# Sequence edits to a nanobody against a DUF2653 family protein

The target was a DUF2653 family protein, modelled with this sequence: MEKLIIPEQDIINALCVLVSRKERVEPEDVEVELLYDDVNGYHAEAFTNGSKQNLQTYHLIEALRSWLKDYLNIDPFAAGIQLQIDDEQGMVAVIH

The starting nanobody, numbered sequentially along its chain, was: ELQLVESGGGLVQAGGSLTVSCAASGRPISRFTMGWSRQAPGKERELVAVILINGNTDYADTVKGRFTISRDNAKNTLYLQMNSLKPEDTAMYYCAALTNVVDTREYWGQGTQVTVSG

This is the structural model for those sequences.
Amino acid sequence: MEKLIIPEQDIINALCVLVSRKERVEPEDVEVELLYDDVNGYHAEAFTNGSKQNLQTYHLIEALRSWLKDYLNIDPFAAGIQLQIDDEQGMVAVIH
Amino acid sequence: ELQLVESGGGLVQAGGSLTVSCAASGRPISRFTMGWSRQAPGKERELVAVILINGNTDYADTVKGRFTISRDNAKNTLYLQMNSLKPEDTAMYYCAALTNVVDTREYWGQGTQVTVSG
């Protein structure tokens, strides 16, 4: 089984889409910063017109599932999603 | 390795209540973000409720005020209390656990069917 690597910018794009649907703005109106630390794990901050919201690991997974289905035509529950920190590429998602 | 087994599903009339349970083994659930998702026939699986390691909860808008997620760390069991059930709550309900550090991993149960008639 070949694995697929989702690069950092596509994780950001997936979160922009997720947040845009919730906030009822366009994805390009959303700014996302991806974050990792040993206490909180994988998380993010999203910024829209004067608002900031914190996104937990499960939000990242939810956004990636929507991205896989809507933009890559991949069954999001047939494959496993694993977040990783890559020394050269930053945060990536590995689809198994 | 963490294993998750759901139970407590069944047939219930509209307006009724039901609790589904998720028994975990292998690892303590206190170390995971835990959640319930559901999949109705012909629909995508959707996240219903989440309980974070620190105990904070979040819910899908469609179930807010009617469903309550909770856990008993001593029994290593996750619960979903479902009140004021509607036919549209009919679905297979899946328990999930998520690690959020190092290499993330999701663990899923096999699901328990909830059918709401009326």

All structures and binding outcomes were computed, and none was checked by experiment.

1. The first variant combined V102G and E106D in the nanobody's CDR3 and was predicted to bind far worse than the start. The backbone of V102 had hydrogen-bonded to target Y36 and Y42, and E106 had formed a salt bridge with target R65. The variant could not be placed reliably on the target. A shorter aspartate might not reach R65, but neither edit was isolated. The start remained the working design.

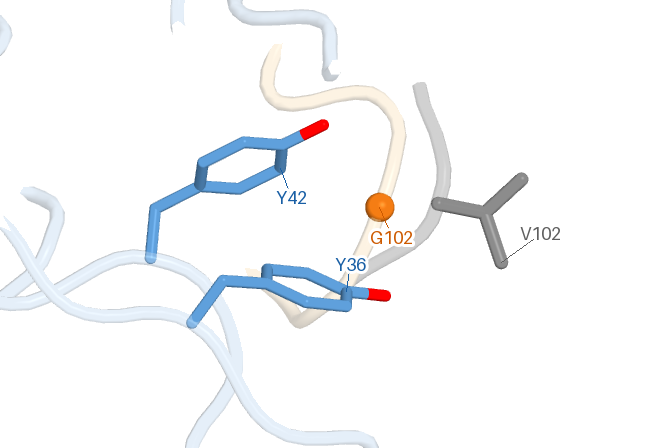
V102G laid onto the earlier design's pose, with the old side chain in gray, the new in orange, and target Y36 and Y42 in blue. Throughout, dashed lines are the polar contacts of just the one model drawn; only those that persist from model to model count as bonds in the text.

2. Pairing V102G with T33I in CDR1 was predicted to improve binding. G102 kept the backbone hydrogen bonds to target Y36 and Y42, while I33 grazed target T57 and Y58, where threonine had grazed only Y58. These contacts did not explain the gain, although the tolerance of glycine pointed to E106D as the earlier liability. Both edits entered the working design.

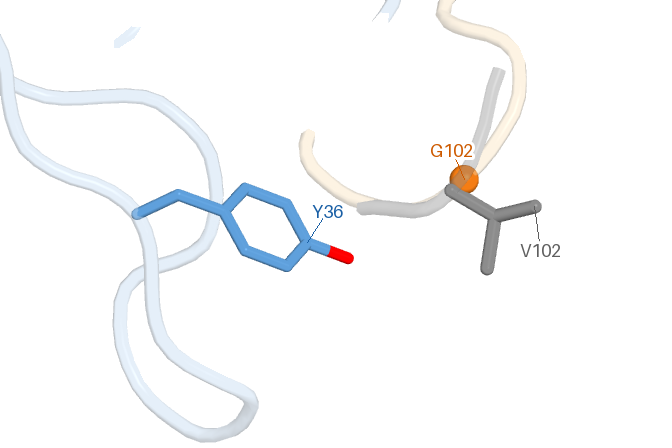
V102G beside target Y36.

3. G102A with E106Q was computed to be strongly unfavorable, and neither edit was kept. No dependable complex emerged. Alanine could in principle offer the same backbone bonds as glycine or valine, whereas neutral glutamine cannot form a salt bridge with target R65. Together with the first variant, this suggested that binder position 106 needed both the charge and the reach of glutamate.

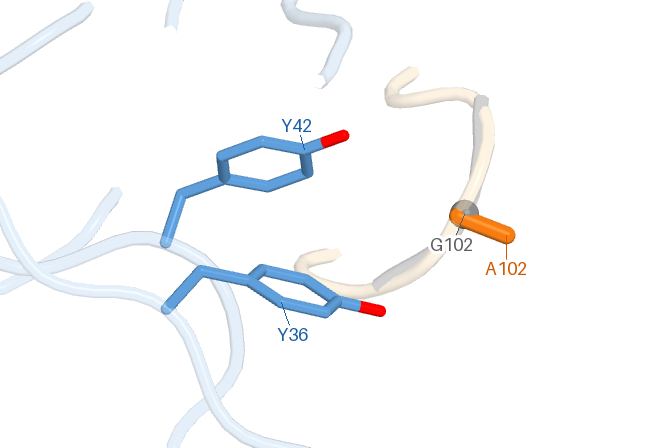
G102A with target Y36 and Y42.

4. A variant carrying V50Y in CDR2 and L98M in CDR3 was predicted to bind much worse than the working design. V50 had rested against target Y58, and L98 against the helical target residues T57, Y58 and I61. A bulky ring and a longer, more flexible chain may have fitted this shared surface poorly, but the variant's placement was too uncertain to tell.

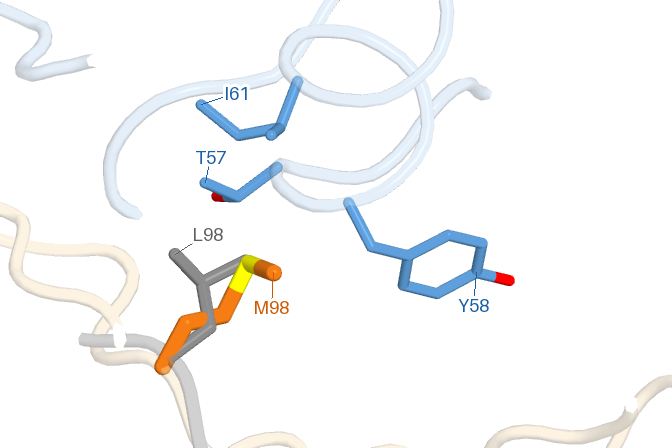
L98M with target T57, Y58 and I61.

5. V50L and N100H together were predicted to impair binding severely. In the working design, CDR3 residue N100 hydrogen-bonded to the backbone of target N40, paired backbone to backbone with target Y42, and lay against target T57. Histidine may not have reproduced the amide's geometry, or leucine may have crowded target Y58. Without a trustworthy structure, both explanations stayed open.

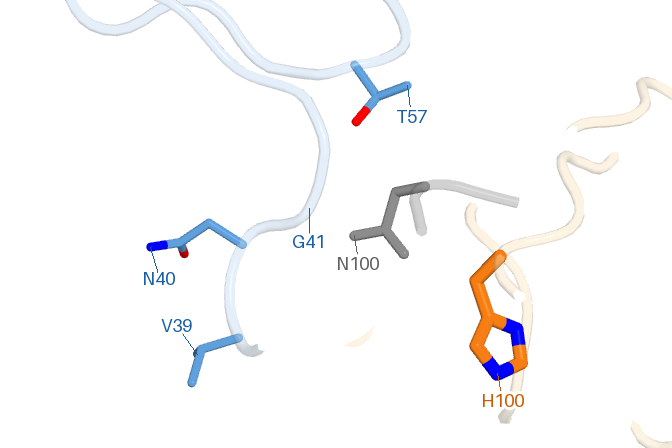
N100H laid onto the earlier design's pose, with target V39, N40, G41 and T57.

6. The combination of V50I and T104D was computed to be highly unfavorable, and it yielded no reliable binding mode. T104, in CDR3, had nestled against target Y42 and L83 and hydrogen-bonded to the L83 backbone. Aspartate would bring a charge to this largely nonpolar site and remove a hydroxyl donor, though the enlargement at binder position 50 may also have contributed.

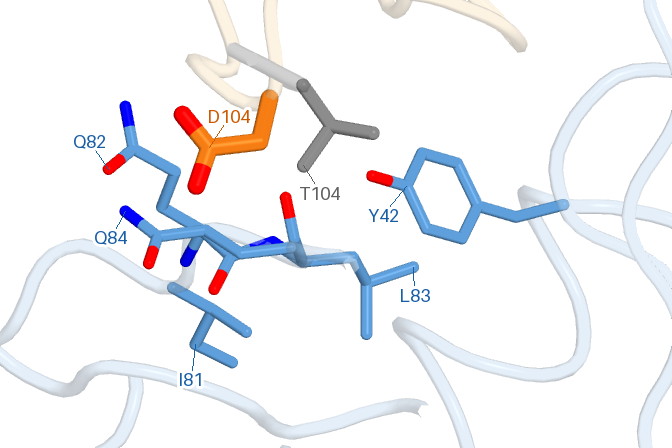
T104D laid onto the earlier design's pose, with target Y42 and I81 to Q84.

7. With V50F and the CDR3 edit V101W, the nanobody was predicted to bind far worse. F50 reached target Q56 and H59 as well as Y58, and W101 pressed on target Y36 and G41, which valine had only brushed. Binder I33 and A96 also gained interactions with target Y58. However, binder L52 lost its contacts with target Q56 and Y58, and binder D58 lost its hydrogen bond to that tyrosine. The added bulk apparently came at the expense of the existing CDR2 fit.

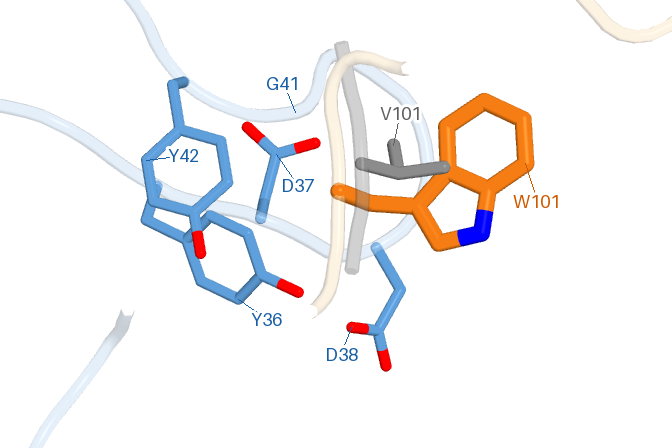
V101W with target Y36, D37, D38, G41 and Y42.

8. L98W with V101S was predicted to impair binding greatly. W98 retained contact with target Y58 and I61 but lost T57, while S101 settled against target Y36 in place of valine's light, scattered contacts. The large indole was plausibly a poorer match for the helix than leucine, although the serine's effect could not be separated.

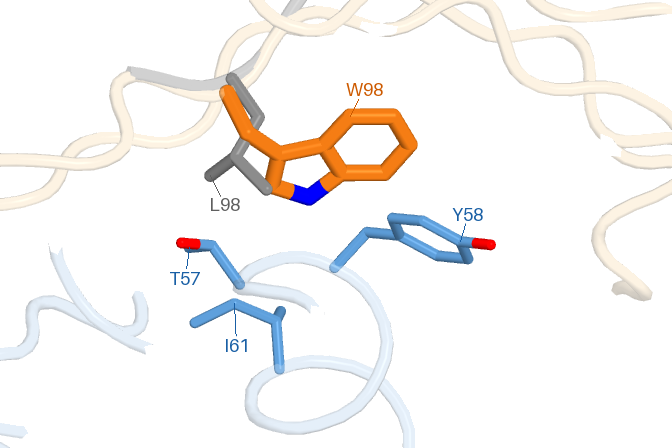
L98W with target T57, Y58 and I61.

9. The V101Y and T104V variant was predicted to bind worse. Y101 only skimmed the target. V104 still lay against target Y42 and L83, reached T57 and made a backbone-to-backbone bond with L83, but it lacked threonine's hydroxyl for bonding to that backbone. Elsewhere, binder R105 gained contact with target Q82, and binder L47 lost target E62. The hydroxyl may therefore have supplied something that shape alone could not.

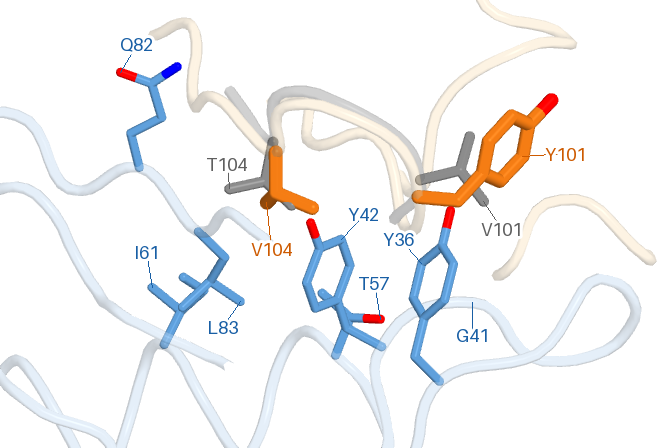
T104V and V101Y with target residues including Y36, Y42, T57 and L83.

10. T99Y and V101I, both in CDR3, were computed to be favorable and were carried forward. T99 had grazed target T57, whereas Y99 made no persistent contact with the target. I101, like valine, lightly touched target Y36 and the following loop. Between the edited residues, N100 gained a hydrogen bond to target T57. An indirect effect on CDR3 conformation was possible, but the edited residues' own contacts did not account for the gain.

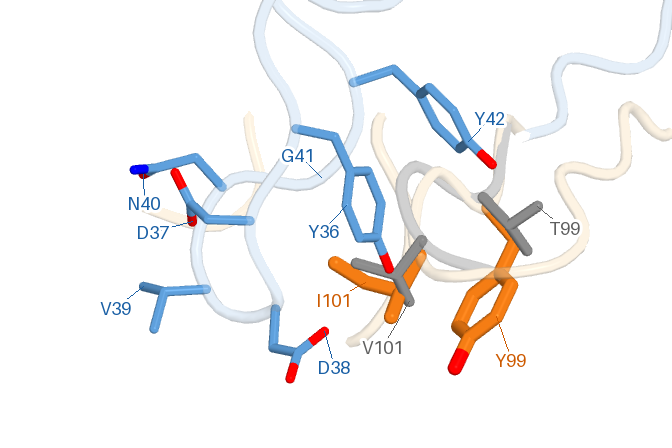
V101I and T99Y with target Y36 to Y42.

11. Introducing L52E in CDR2 together with L98I was predicted to impair binding. E52 kept target Q56 but lost Y58, and I98 kept target T57 and Y58 but lost I61. Each edit thus gave up nonpolar contact with the helix, probably because glutamate suited the aromatic ring poorly and isoleucine branched too near the backbone to match leucine's reach.

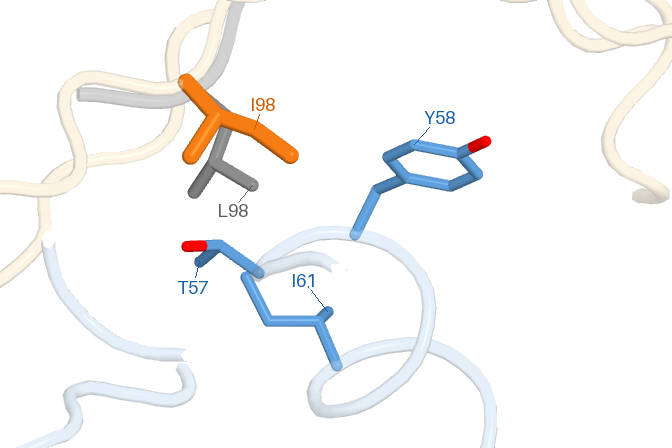
L98I with target T57, Y58 and I61.

12. Much worse binding was predicted for N100V with G102P. P102 preserved backbone bonding to target Y36 and Y42, and binder I101 gained firmer contact with target G41. V100 still lay against target T57 but lost the hydrogen bonds to N40, Y42 and T57. Loss of this polar network was the likelier cause, although proline may also have constrained the loop.

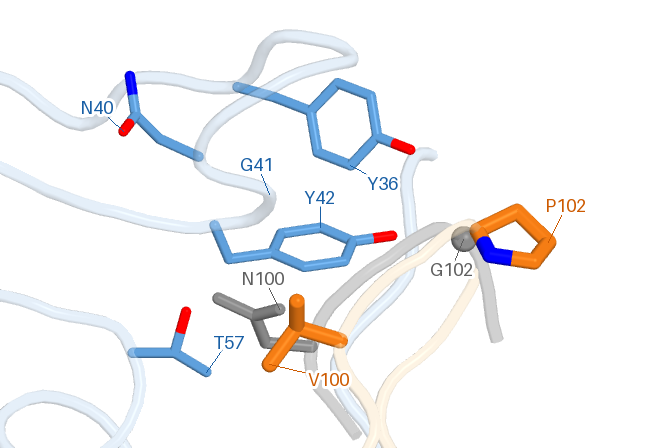
N100V and G102P with target Y36, N40, G41, Y42 and T57.

13. The reversion I101V, combined with D103A in CDR3, was predicted to improve binding, and both edits joined the working design. D103 had by then only brushed target Q82 and Q84, whereas A103 sat against Q82. V101 remained peripheral, and binder N100 lost its hydrogen bond to target T57, which suggested that this bond was dispensable. A small, uncharged side chain may have suited the target strand better, though neither edit was tested alone.

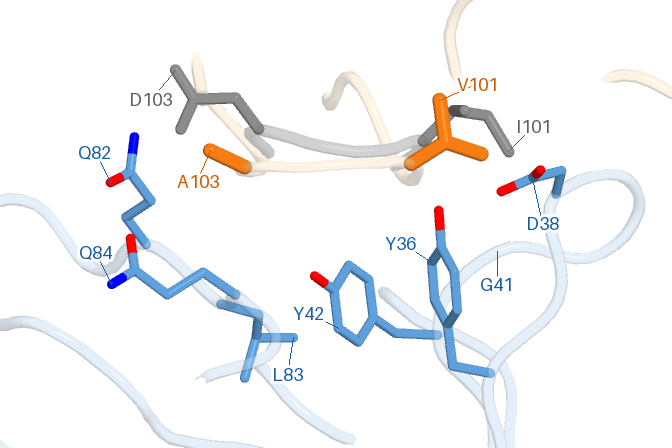
I101V and D103A with target residues including Y36, Y42, Q82 and Q84.

14. D58L in CDR2 and N100I were computed to be very unfavorable as a pair. The variant found no well-defined position on the target. Both edits replaced hydrogen-bonding side chains with hydrocarbon, which would remove the bonds from binder D58 to target Y58 and from binder N100 to the backbone of target N40.

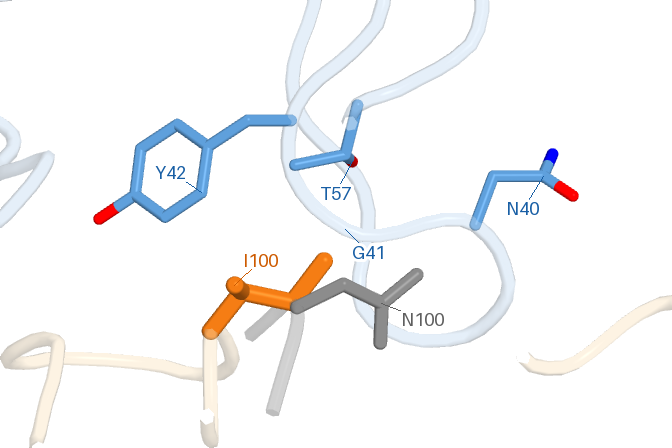
N100I with target N40, G41, Y42 and T57.

15. A variant with L98I and A103G was predicted to bind far worse. I98 held only target Y58, losing T57 and I61, while G103 merely skimmed target Y42, Q82 and L83. Isoleucine had again covered less of the helix than leucine, and removing alanine's methyl group may have loosened the contact with the strand as well.

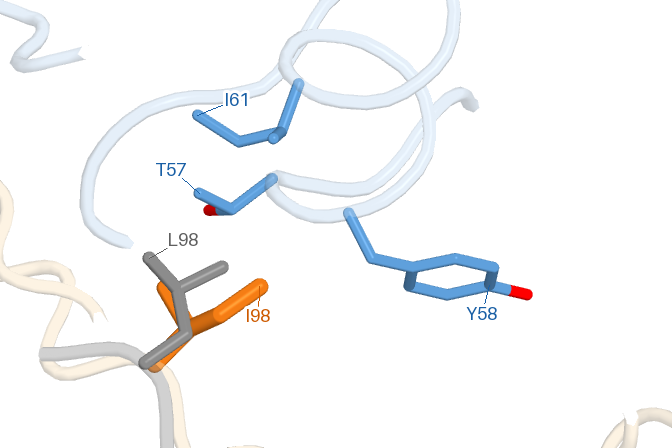
L98I beside target T57, Y58 and I61.

16. G102W with R105N, both in CDR3, was predicted to impair binding sharply, leaving the working design unchanged. The complex could not be modelled with confidence. R105 had made no lasting target contact, so suspicion fell on tryptophan crowding the backbone's approach to target Y36 and Y42, although an indirect role for the arginine was not excluded.

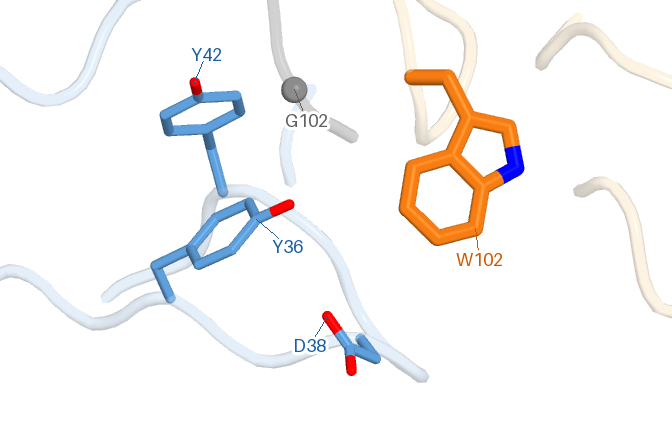
G102W with target Y36, D38 and Y42.

The best design was variant 13, which carried T33I, T99Y, V102G and D103A. Its interface was modelled with confidence, and it was predicted to bind far better than the start. Its sequence was: ELQLVESGGGLVQAGGSLTVSCAASGRPISRFIMGWSRQAPGKERELVAVILINGNTDYADTVKGRFTISRDNAKNTLYLQMNSLKPEDTAMYYCAALYNVGATREYWGQGTQVTVSG

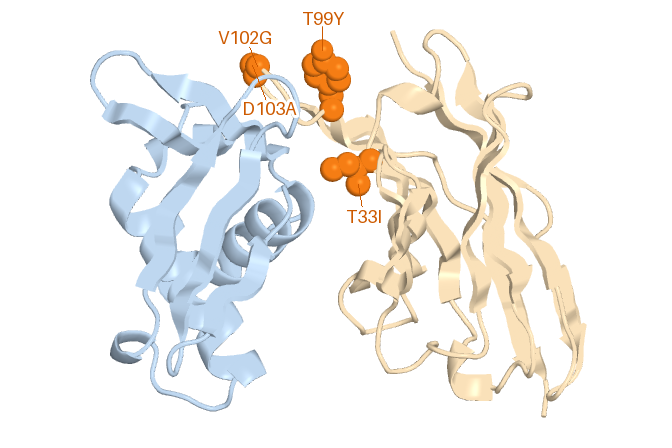
The final complex, with the target in pale blue, the binder in pale orange, and side chains that differ from the start as orange spheres.

Overall, the predictions favored a closely fitted nonpolar surface around target Y58, formed by binder L47, V50, L52 and L98, with a hydrogen bond from binder D58. In CDR3, they favored asparagine at 100 for the target backbone at N40 and Y42, threonine at 104 for target L83, and glutamate at 106 for target R65. Small residues suited binder positions 102, which bonded through its backbone, and 103, where alanine met target Q82. The framework contacts from E44 to target K69, and from R45 and W108 to target F77, were present in the final model, but those residues were never varied.

The predictions disfavored variants that enlarged binder V50, replaced L98, put tryptophan at 102, or altered the polar side chains at 100, 104 and 106. Because edits always came in pairs, these individual preferences remained inferences. Every predicted gain left those central side chains intact and changed residues around them.